# Tracing side-chain changes in a nanobody against a YdhG-like protein

The target is a YdhG-like domain-containing protein from Rhodobacterales, possibly a single domain of it: MDEVAEFLAKVEPPRRHAEASELDALFRKVTGWQPRFYKGGMLGYGRYDYTYASGRSGSTFATGFAPRKAKLSIYIMPGYANFDPILARLGKHSKGKSCLYLNKLADADTDVLAELVRAGLKDLNGHWPVQPT

The starting binder is a nanobody, numbered sequentially along its chain: QVQLVETGGGLVQPGGSLKLSCAASGSIVEEIAMGWYRQAPGKQRELVATMSFLGRTNSEDSVKGRFTISRDNAKNTVYLQMNSLKPEDTAVYYCNADEDPYGFFSYWGQGTQVTVSS

Predicted starting complex, target first:
Amino acid sequence: MDEVAEFLAKVEPPRRHAEASELDALFRKVTGWQPRFYKGGMLGYGRYDYTYASGRSGSTFATGFAPRKAKLSIYIMPGYANFDPILARLGKHSKGKSCLYLNKLADADTDVLAELVRAGLKDLNGHWPVQPT
Amino acid sequence: QVQLVETGGGLVQPGGSLKLSCAASGSIVEEIAMGWYRQAPGKQRELVATMSFLGRTNSEDSVKGRFTISRDNAKNTVYLQMNSLKPEDTAVYYCNADEDPYGFFSYWGQGTQVTVSS
Repeated sequence: MDEVAEFLAKVEPPRRHAEASELDALFRKVTGWQPRFYKGGMLGYGRYDYTYASGRSGSTFATGFAPRKAKLSIYIMPGYANFDPILARLGKHSKGKSCLYLNKLADADTDVLAELVRAGLKDLNGHWPVQPT
Repeated sequence: QVQLVETGGGLVQPGGSLKLSCAASGSIVEEIAMGWYRQAPGKQRELVATMSFLGRTNSEDSVKGRFTISRDNAKNTVYLQMNSLKPEDTAVYYCNADEDPYGFFSYWGQGTQVTVSS
């Protein structure tokens, strides 16, 4: 069974399930990539290998989301570029240390969210090469 | 392995100030996102302030204007300047450093107690 389809089918409540499906469609359209399921309840799109000056390294998805019960977590690589001008147009949100939170998808302008995803990928690619999923 | 050691907590009167320090092992504060969290008794741990590896900062609404995160790269240390302290700021304050770019894995300090009481 497709891990992505299985994950999306289990997202609750029904409103969150619908929001996750809509986000998946948005991320697929914006990136042109397929999602991959990541443990911890996340869908990731694309990938990159990071290496810090210290020699610390790893791999992860380039962008993605997690449909949590209380909030939607949106994973844009924070801290590389100033995204405040885009965020100011997004609608109601809050920021975590390394992600963006939406209480519900309806709080956000989805065209602006797509713009943010594209901006994040462009910025990330300037630091580490971004690859398709 | 990254080790984080918080210092600077203590007892302070309402309206007072404290400056917390988080010393990190190695030269990592310029490579990873760092943050301050706090946990009051019986409450969930909550984010207070963040700093990206590029030095961009953010503070939560409940402390905005009163708390400022900063860093000293030469000392590999992140700070939290806390002004105009209120009794509701009473909590254990924890330093956190991301291991990966999204913070799915991270390092925690052991925490430092801040008590705001008359």

All structures and binding effects here come from modelling, and none is an experimental finding.

## 1. Gly35Arg

Once Gly35Arg is adopted, the binder is predicted to bind the target far more loosely. Gly35, in CDR1, only grazes the target's Lys97, and the mutant has no reliable docked position. A long, positive side chain probably crowds and repels that lysine. The starting design remains the parent.

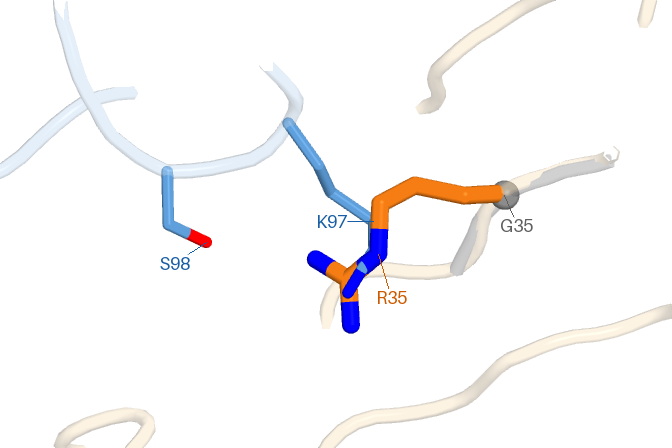
Gly35Arg on the parent's pose near target Lys97 and Ser98, with the old side chain gray, the new one orange and target residues blue. Only one of the repeated predictions is pictured each time, with dashes for its possible hydrogen bonds; the text follows the consensus of the predictions, so the two can differ.

## 2. Thr50Val/Phe104Gly

Introducing Thr50Val/Phe104Gly decreases predicted affinity. In the parent, CDR2's Thr50 rests against target Lys97, and CDR3's Phe104 against target Met42, Phe61 and Tyr75. The mutant cannot be placed with confidence. Stripping a ring from that hydrophobic patch looks costly, though threonine's lost hydroxyl may also matter. Neither change is kept.

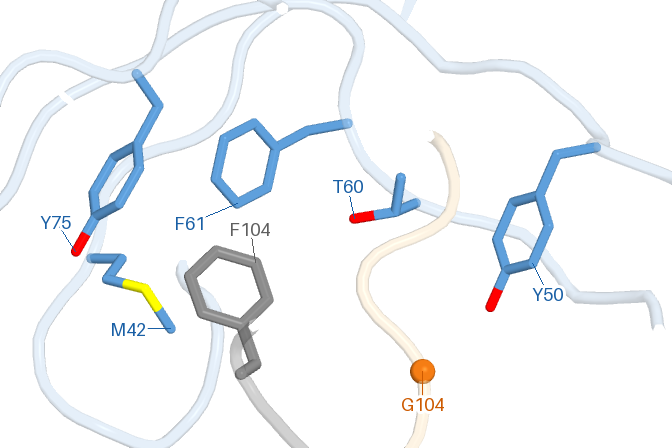
Phe104Gly on the parent's pose, with target Met42, Phe61 and Tyr75.

## 3. Glu31Asp

Glu31Asp is a probable improvement in predicted binding. Like the glutamate, this CDR1 aspartate packs against target Tyr52 and Ser54, hydrogen-bonds to the Ala53 and Ser54 loop, and forms a salt bridge with target Arg56. Its backbone now also hydrogen-bonds to that arginine. The shorter side chain may draw CDR1 closer while preserving the charge. This mutant becomes the parent.

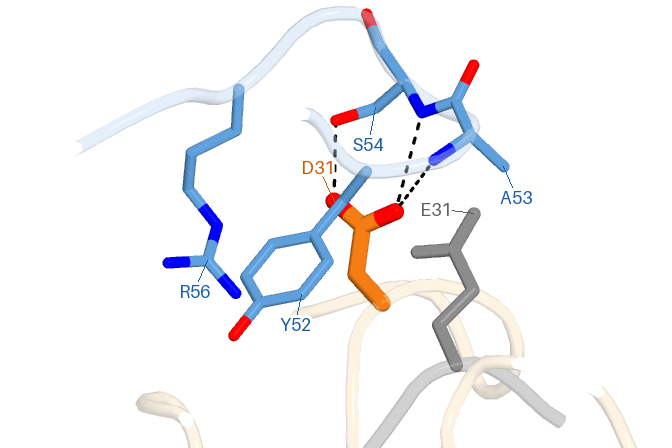
Glu31Asp with target Tyr52, Ala53, Ser54 and Arg56.

## 4. Phe53Arg

With Phe53Arg in place, the binder is expected to hold the target more loosely. The parent's CDR2 phenylalanine lies against target Tyr52, Tyr80 and Trp128, whereas arginine keeps only Tyr80. The pose shifts: binder Ala33 and Glu99 gain contacts, but Asp31 loses its packing on target Tyr52 and its bonds to the loop backbone. That weakened anchor may account for the decline, and the parent stays.

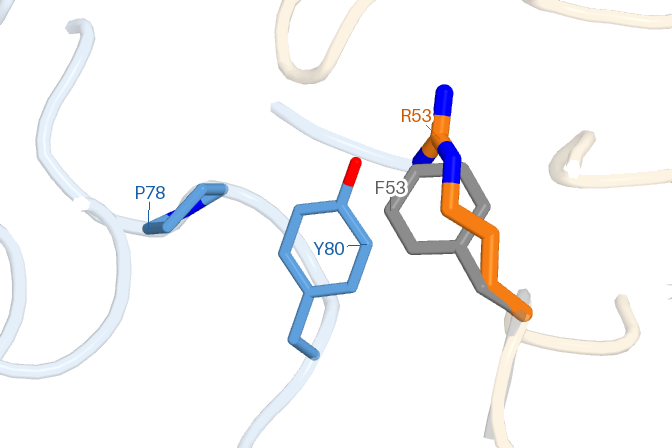
Phe53Arg near target Pro78 and Tyr80, with the parent laid onto the new pose.

## 5. Asn58Ser/Pro101Leu

Introducing Asn58Ser/Pro101Leu lowers computed affinity. In CDR2, Asn58 hydrogen-bonds to the backbone of target Tyr80, while serine merely brushes target Lys95. In CDR3, Leu101 retains proline's contact with target Tyr50 but trades Tyr48 for Tyr52 and Met77.

Binder Leu54 gains target Trp128, yet Tyr102 loses its bond to target Ala62 and Phe104 leaves target Phe61. Proline's rigidity may help position these neighbours, although the serine could share the blame. Both changes are dropped.

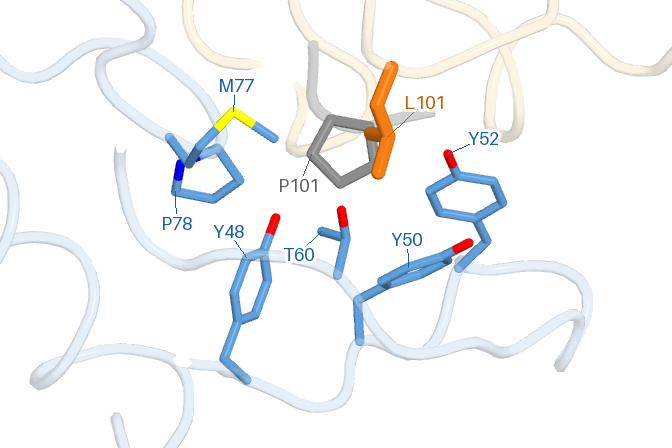
Pro101Leu with target Tyr48, Tyr50, Tyr52 and Met77.

## 6. Arg56Tyr/Asn96Leu

Arg56Tyr/Asn96Leu is a probable major setback for predicted binding. The binder's Arg56, in CDR2, forms a salt bridge with target Asp123 and hydrogen-bonds to His127 and the Gly79 backbone. Asn96, in CDR3, hydrogen-bonds to target Lys97. No dependable pose emerges for the mutant. Tyrosine lacks the charge and leucine the amide, so either change could be responsible, and neither is kept.

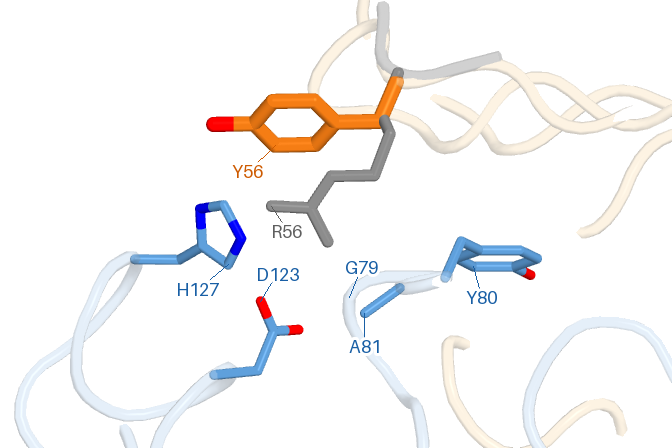
Arg56Tyr on the parent's pose, with target Gly79, Asp123 and His127.

## 7. Asp31Asn/Glu99Asp

Once Asp31Asn/Glu99Asp is adopted, modelled binding becomes far looser, with no credible placement. Asparagine has the shape of binder Asp31 but cannot form its salt bridge to target Arg56. CDR3's Glu99 bonds to that arginine through its backbone, which aspartate could in principle do too. The lost charge is therefore the likelier cause, though the pairing leaves this open. The parent stands.

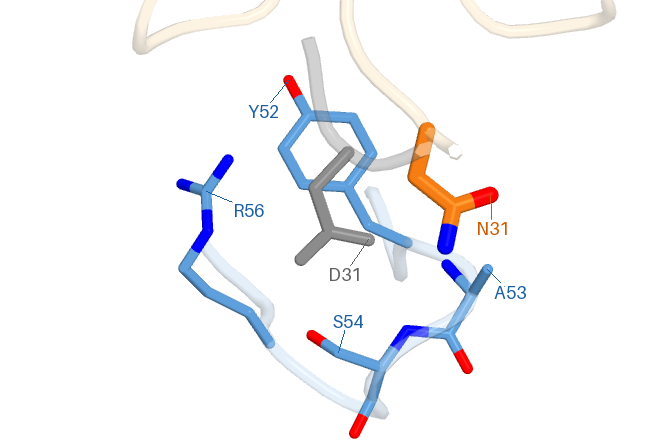
Asp31Asn on the parent's pose, with target Tyr52, Ala53, Ser54 and Arg56.

## 8. Ser52Ile

Introducing Ser52Ile sharply decreases predicted affinity and leaves the binding position unresolved. The parent's small CDR2 serine sits against target Tyr80. Branched, hydrophobic isoleucine probably needs more room than this loop of the target allows. Serine stays.

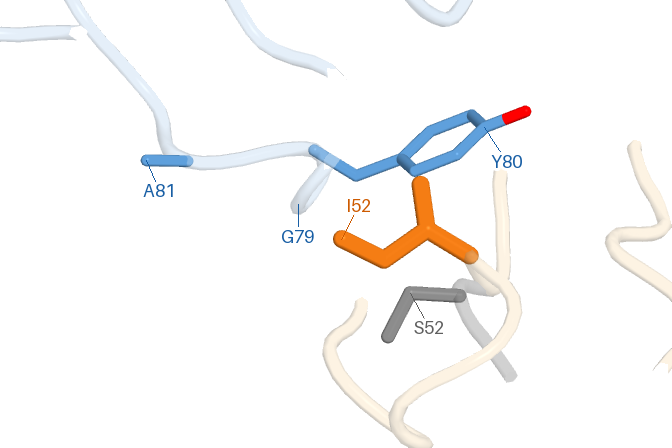
Ser52Ile on the parent's pose, with target Gly79, Tyr80 and Ala81.

## 9. Leu54Met/Asn96Val

For Leu54Met/Asn96Val, the prediction is a severe impairment, without a trustworthy pose. CDR2's Leu54 packs against His127 in a target helix, a role methionine might plausibly fill. Valine, like leucine earlier, removes the amide that binder Asn96 offers target Lys97. This suggests a need for polarity there, although position 96 is never changed alone. Both changes are discarded.

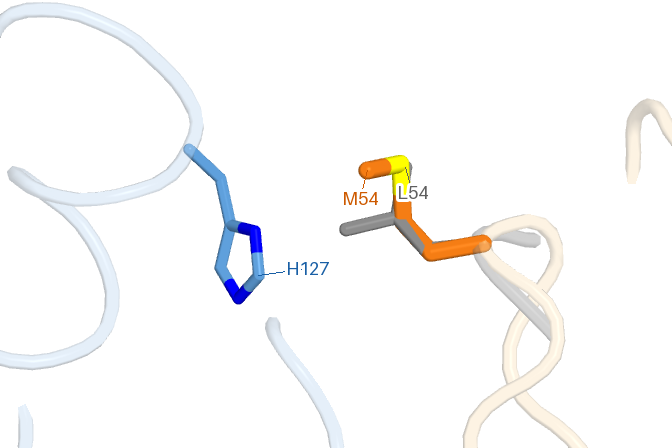
Leu54Met on the parent's pose, beside target His127.

## 10. Asn58Ser/Pro101Tyr

With Asn58Ser/Pro101Tyr adopted, the binder is predicted to bind more loosely. Ser58 loses asparagine's bond to target Tyr80 and finds no lasting replacement. Tyr101 keeps target Tyr48 and reaches Pro78 and Leu124, but leaves Tyr50. Binder Phe53 also parts from target Trp128. Larger residues at 101 seem to rearrange the packing without benefit, but both examples also carry Ser58. The parent is retained.

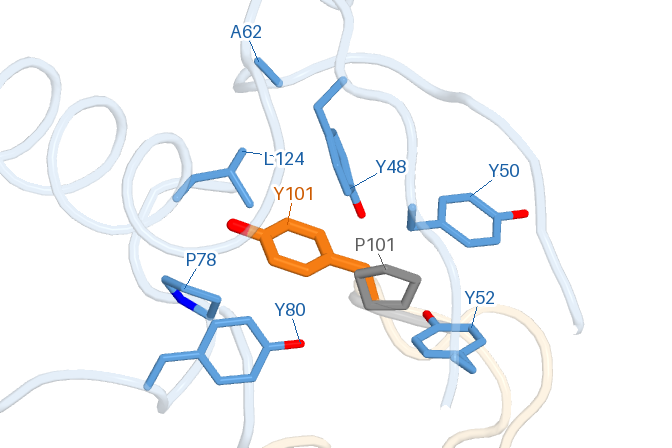
Pro101Tyr with target Tyr48, Tyr50, Pro78 and Leu124.

## 11. Arg56Lys/Pro101Asp

Introducing Arg56Lys/Pro101Asp greatly reduces expected affinity, and the modelled docking is unreliable. Lysine preserves the charge of binder Arg56 but lacks the broad guanidinium group suited to bonding with target Gly79, Asp123 and His127. Asp101 puts a charge where proline packs against target Tyr48 and Tyr50. Either could hurt, and neither goes forward.

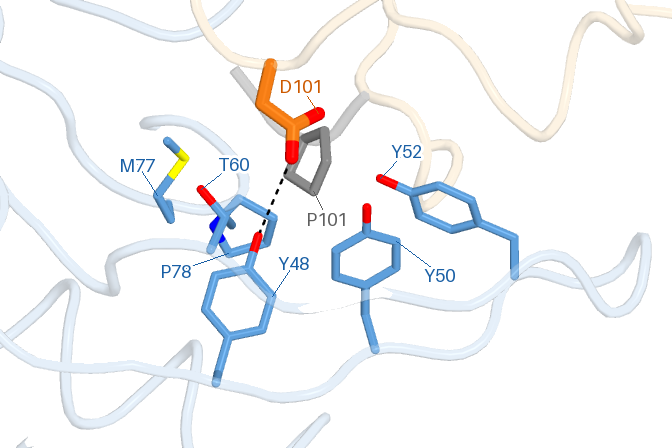
Pro101Asp with target Tyr48, Tyr50 and Tyr52.

## 12. Asp31Thr

Asp31Thr is a probable heavy loss in predicted binding, with no well-supported pose. Threonine can hydrogen-bond, but it is branched and cannot replace the salt bridge to target Arg56. Because this change comes alone, it strengthens the inference from the glutamate and asparagine versions that binder position 31 needs a negative charge. Aspartate stays.

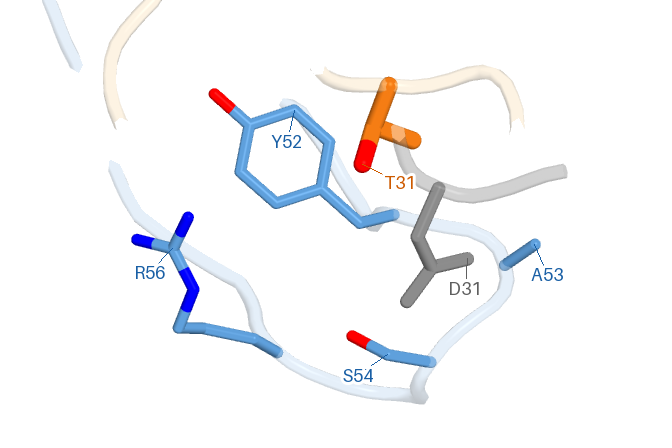
Asp31Thr with target Tyr52, Ala53, Ser54 and Arg56.

## 13. Thr50Arg/Glu99Thr

Once Thr50Arg/Glu99Thr is adopted, the binder is expected to bind far more loosely and cannot be docked convincingly. As at position 35, arginine brings bulk and positive charge beside target Lys97, where Thr50 packs. Thr99 removes a negative charge near target Arg56, which the parent's glutamate contacts through its backbone. Their effects cannot be separated, and the parent stays.

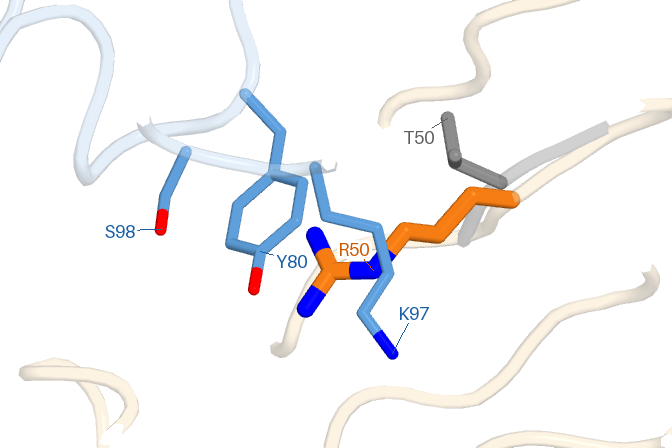
Thr50Arg on the parent's pose, with target Tyr80, Lys97 and Ser98.

## 14. Asp98Leu

Introducing Asp98Leu causes a large drop in predicted affinity, leaving the pose uncertain. This CDR3 aspartate forms a salt bridge with target Lys97 and hydrogen-bonds to target Tyr80. Leucine can do neither and probably leaves the lysine's charge uncompensated. The change is rejected.

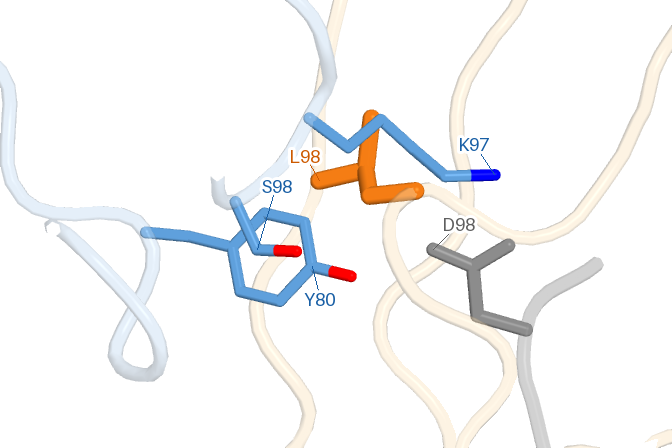
Asp98Leu on the parent's pose, with target Tyr80, Lys97 and Ser98.

## 15. Met34Asp

Met34Asp is a probable impairment of modelled binding. Old and new CDR1 residues both make only glancing contact with target Lys97, so the contacts do not explain the result. This position usually points into a nanobody's core, where a charge could disturb the fold. Methionine is kept.

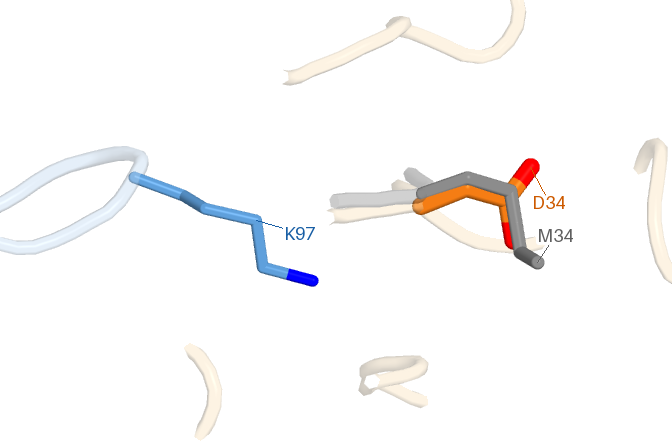
Met34Asp near target Lys97.

## 16. Asn58Asp

With Asn58Asp in place, the binder is predicted to bind about as before. Aspartate gives up the hydrogen bond to the backbone of target Tyr80 and gains a salt bridge with target Lys95, but also sits near the like-charged target Asp84. Gains and losses appear to cancel, and the parent is unchanged.

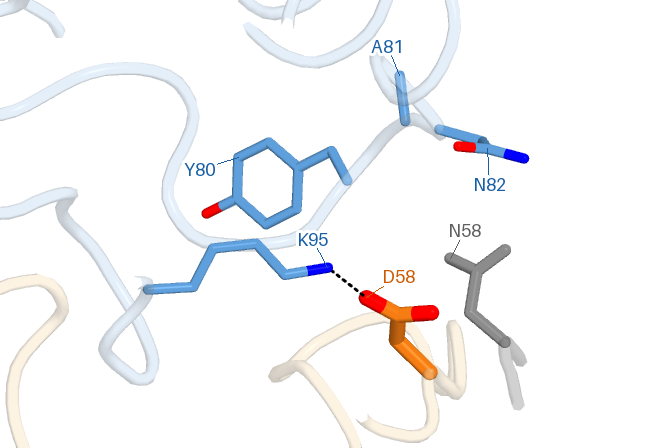
Asn58Asp with target Tyr80, Asn82 and Lys95.

## 17. Phe53Arg/Phe105Leu

Introducing Phe53Arg/Phe105Leu greatly increases predicted affinity. Arg53 lets go of target Tyr80 and Trp128 but packs against and hydrogen-bonds to Tyr52, despite the nearby positive charge of target Arg56. Binder Ile28 gains target Ala53 and Pro101 gains target Thr60, while Phe104 loses target Phe61.

Phe53Arg alone lowers predicted binding in this same parent, so Leu105 makes the difference here. Yet neither residue at this CDR3 position touches the target consistently. Leucine may act indirectly by letting the loop settle differently, and whether it would help without Arg53 is untested. This mutant becomes the parent.

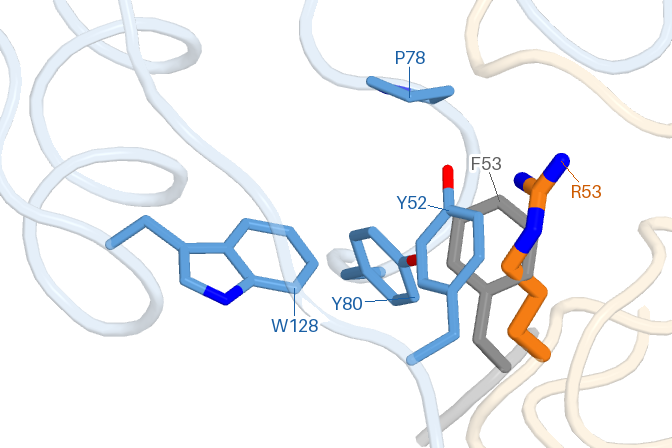
Phe53Arg with target Tyr52, Tyr80 and Trp128.

## 18. Glu99Gln/Tyr102Phe

For Glu99Gln/Tyr102Phe, the prediction is a steep decline, with no settled pose. CDR3's Tyr102 packs against target Thr60, Phe61 and Tyr75 and hydrogen-bonds to the backbone of Phe61 and Ala62. Phenylalanine keeps the ring but lacks the hydroxyl for those bonds, while Gln99 removes a negative charge near target Arg56. Either loss may matter, and neither change is kept.

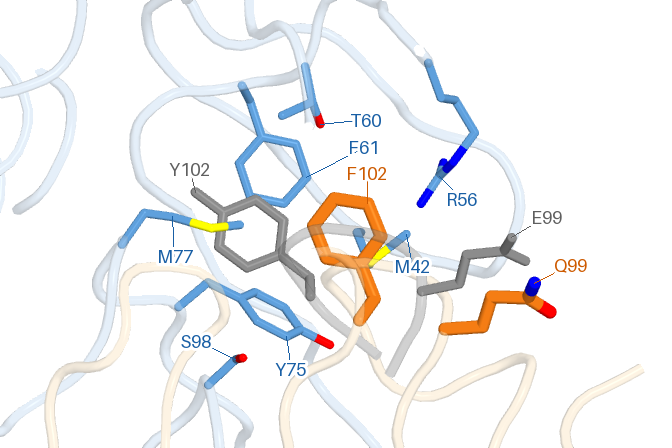
Glu99Gln/Tyr102Phe with target Arg56, Thr60, Phe61 and Tyr75.

## What this target wants from a binder

The best design carries Glu31Asp/Phe53Arg/Phe105Leu and is predicted to bind far better than the start, with moderate confidence in its interface: QVQLVETGGGLVQPGGSLKLSCAASGSIVEDIAMGWYRQAPGKQRELVATMSRLGRTNSEDSVKGRFTISRDNAKNTVYLQMNSLKPEDTAVYYCNADEDPYGFLSYWGQGTQVTVSS

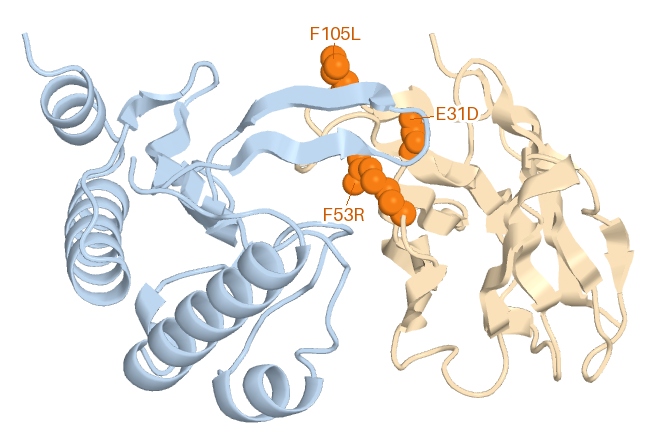
The final complex, with the target pale blue, the binder pale orange and side chains that differ from the start as orange spheres.

The predictions favor acidic partners for two positive target residues: binder Asp31 for Arg56 and its neighbouring loop, and binder Asp98 for Lys97. Around that lysine, binder Tyr37 and Asn96 add hydrogen bonds and Thr50 packs. They also favor a small residue at binder position 52, against target Gly79 and Tyr80, and Arg53 when it comes with Leu105.

On the target's aromatic surface, the preferred arrangement has compact Pro101 against Tyr50, Tyr102 with its hydroxyl beside Phe61 and Ala62, and Phe104 against Met42 and Tyr75. Support for these, and for keeping binder Thr50, Leu54, Arg56, Asn96 and Glu99, comes from paired changes and is less certain.

The predictions argue against neutralizing binder positions 31 or 98, placing bulky positive residues beside target Lys97, crowding binder position 52, or putting an acid at binder position 34.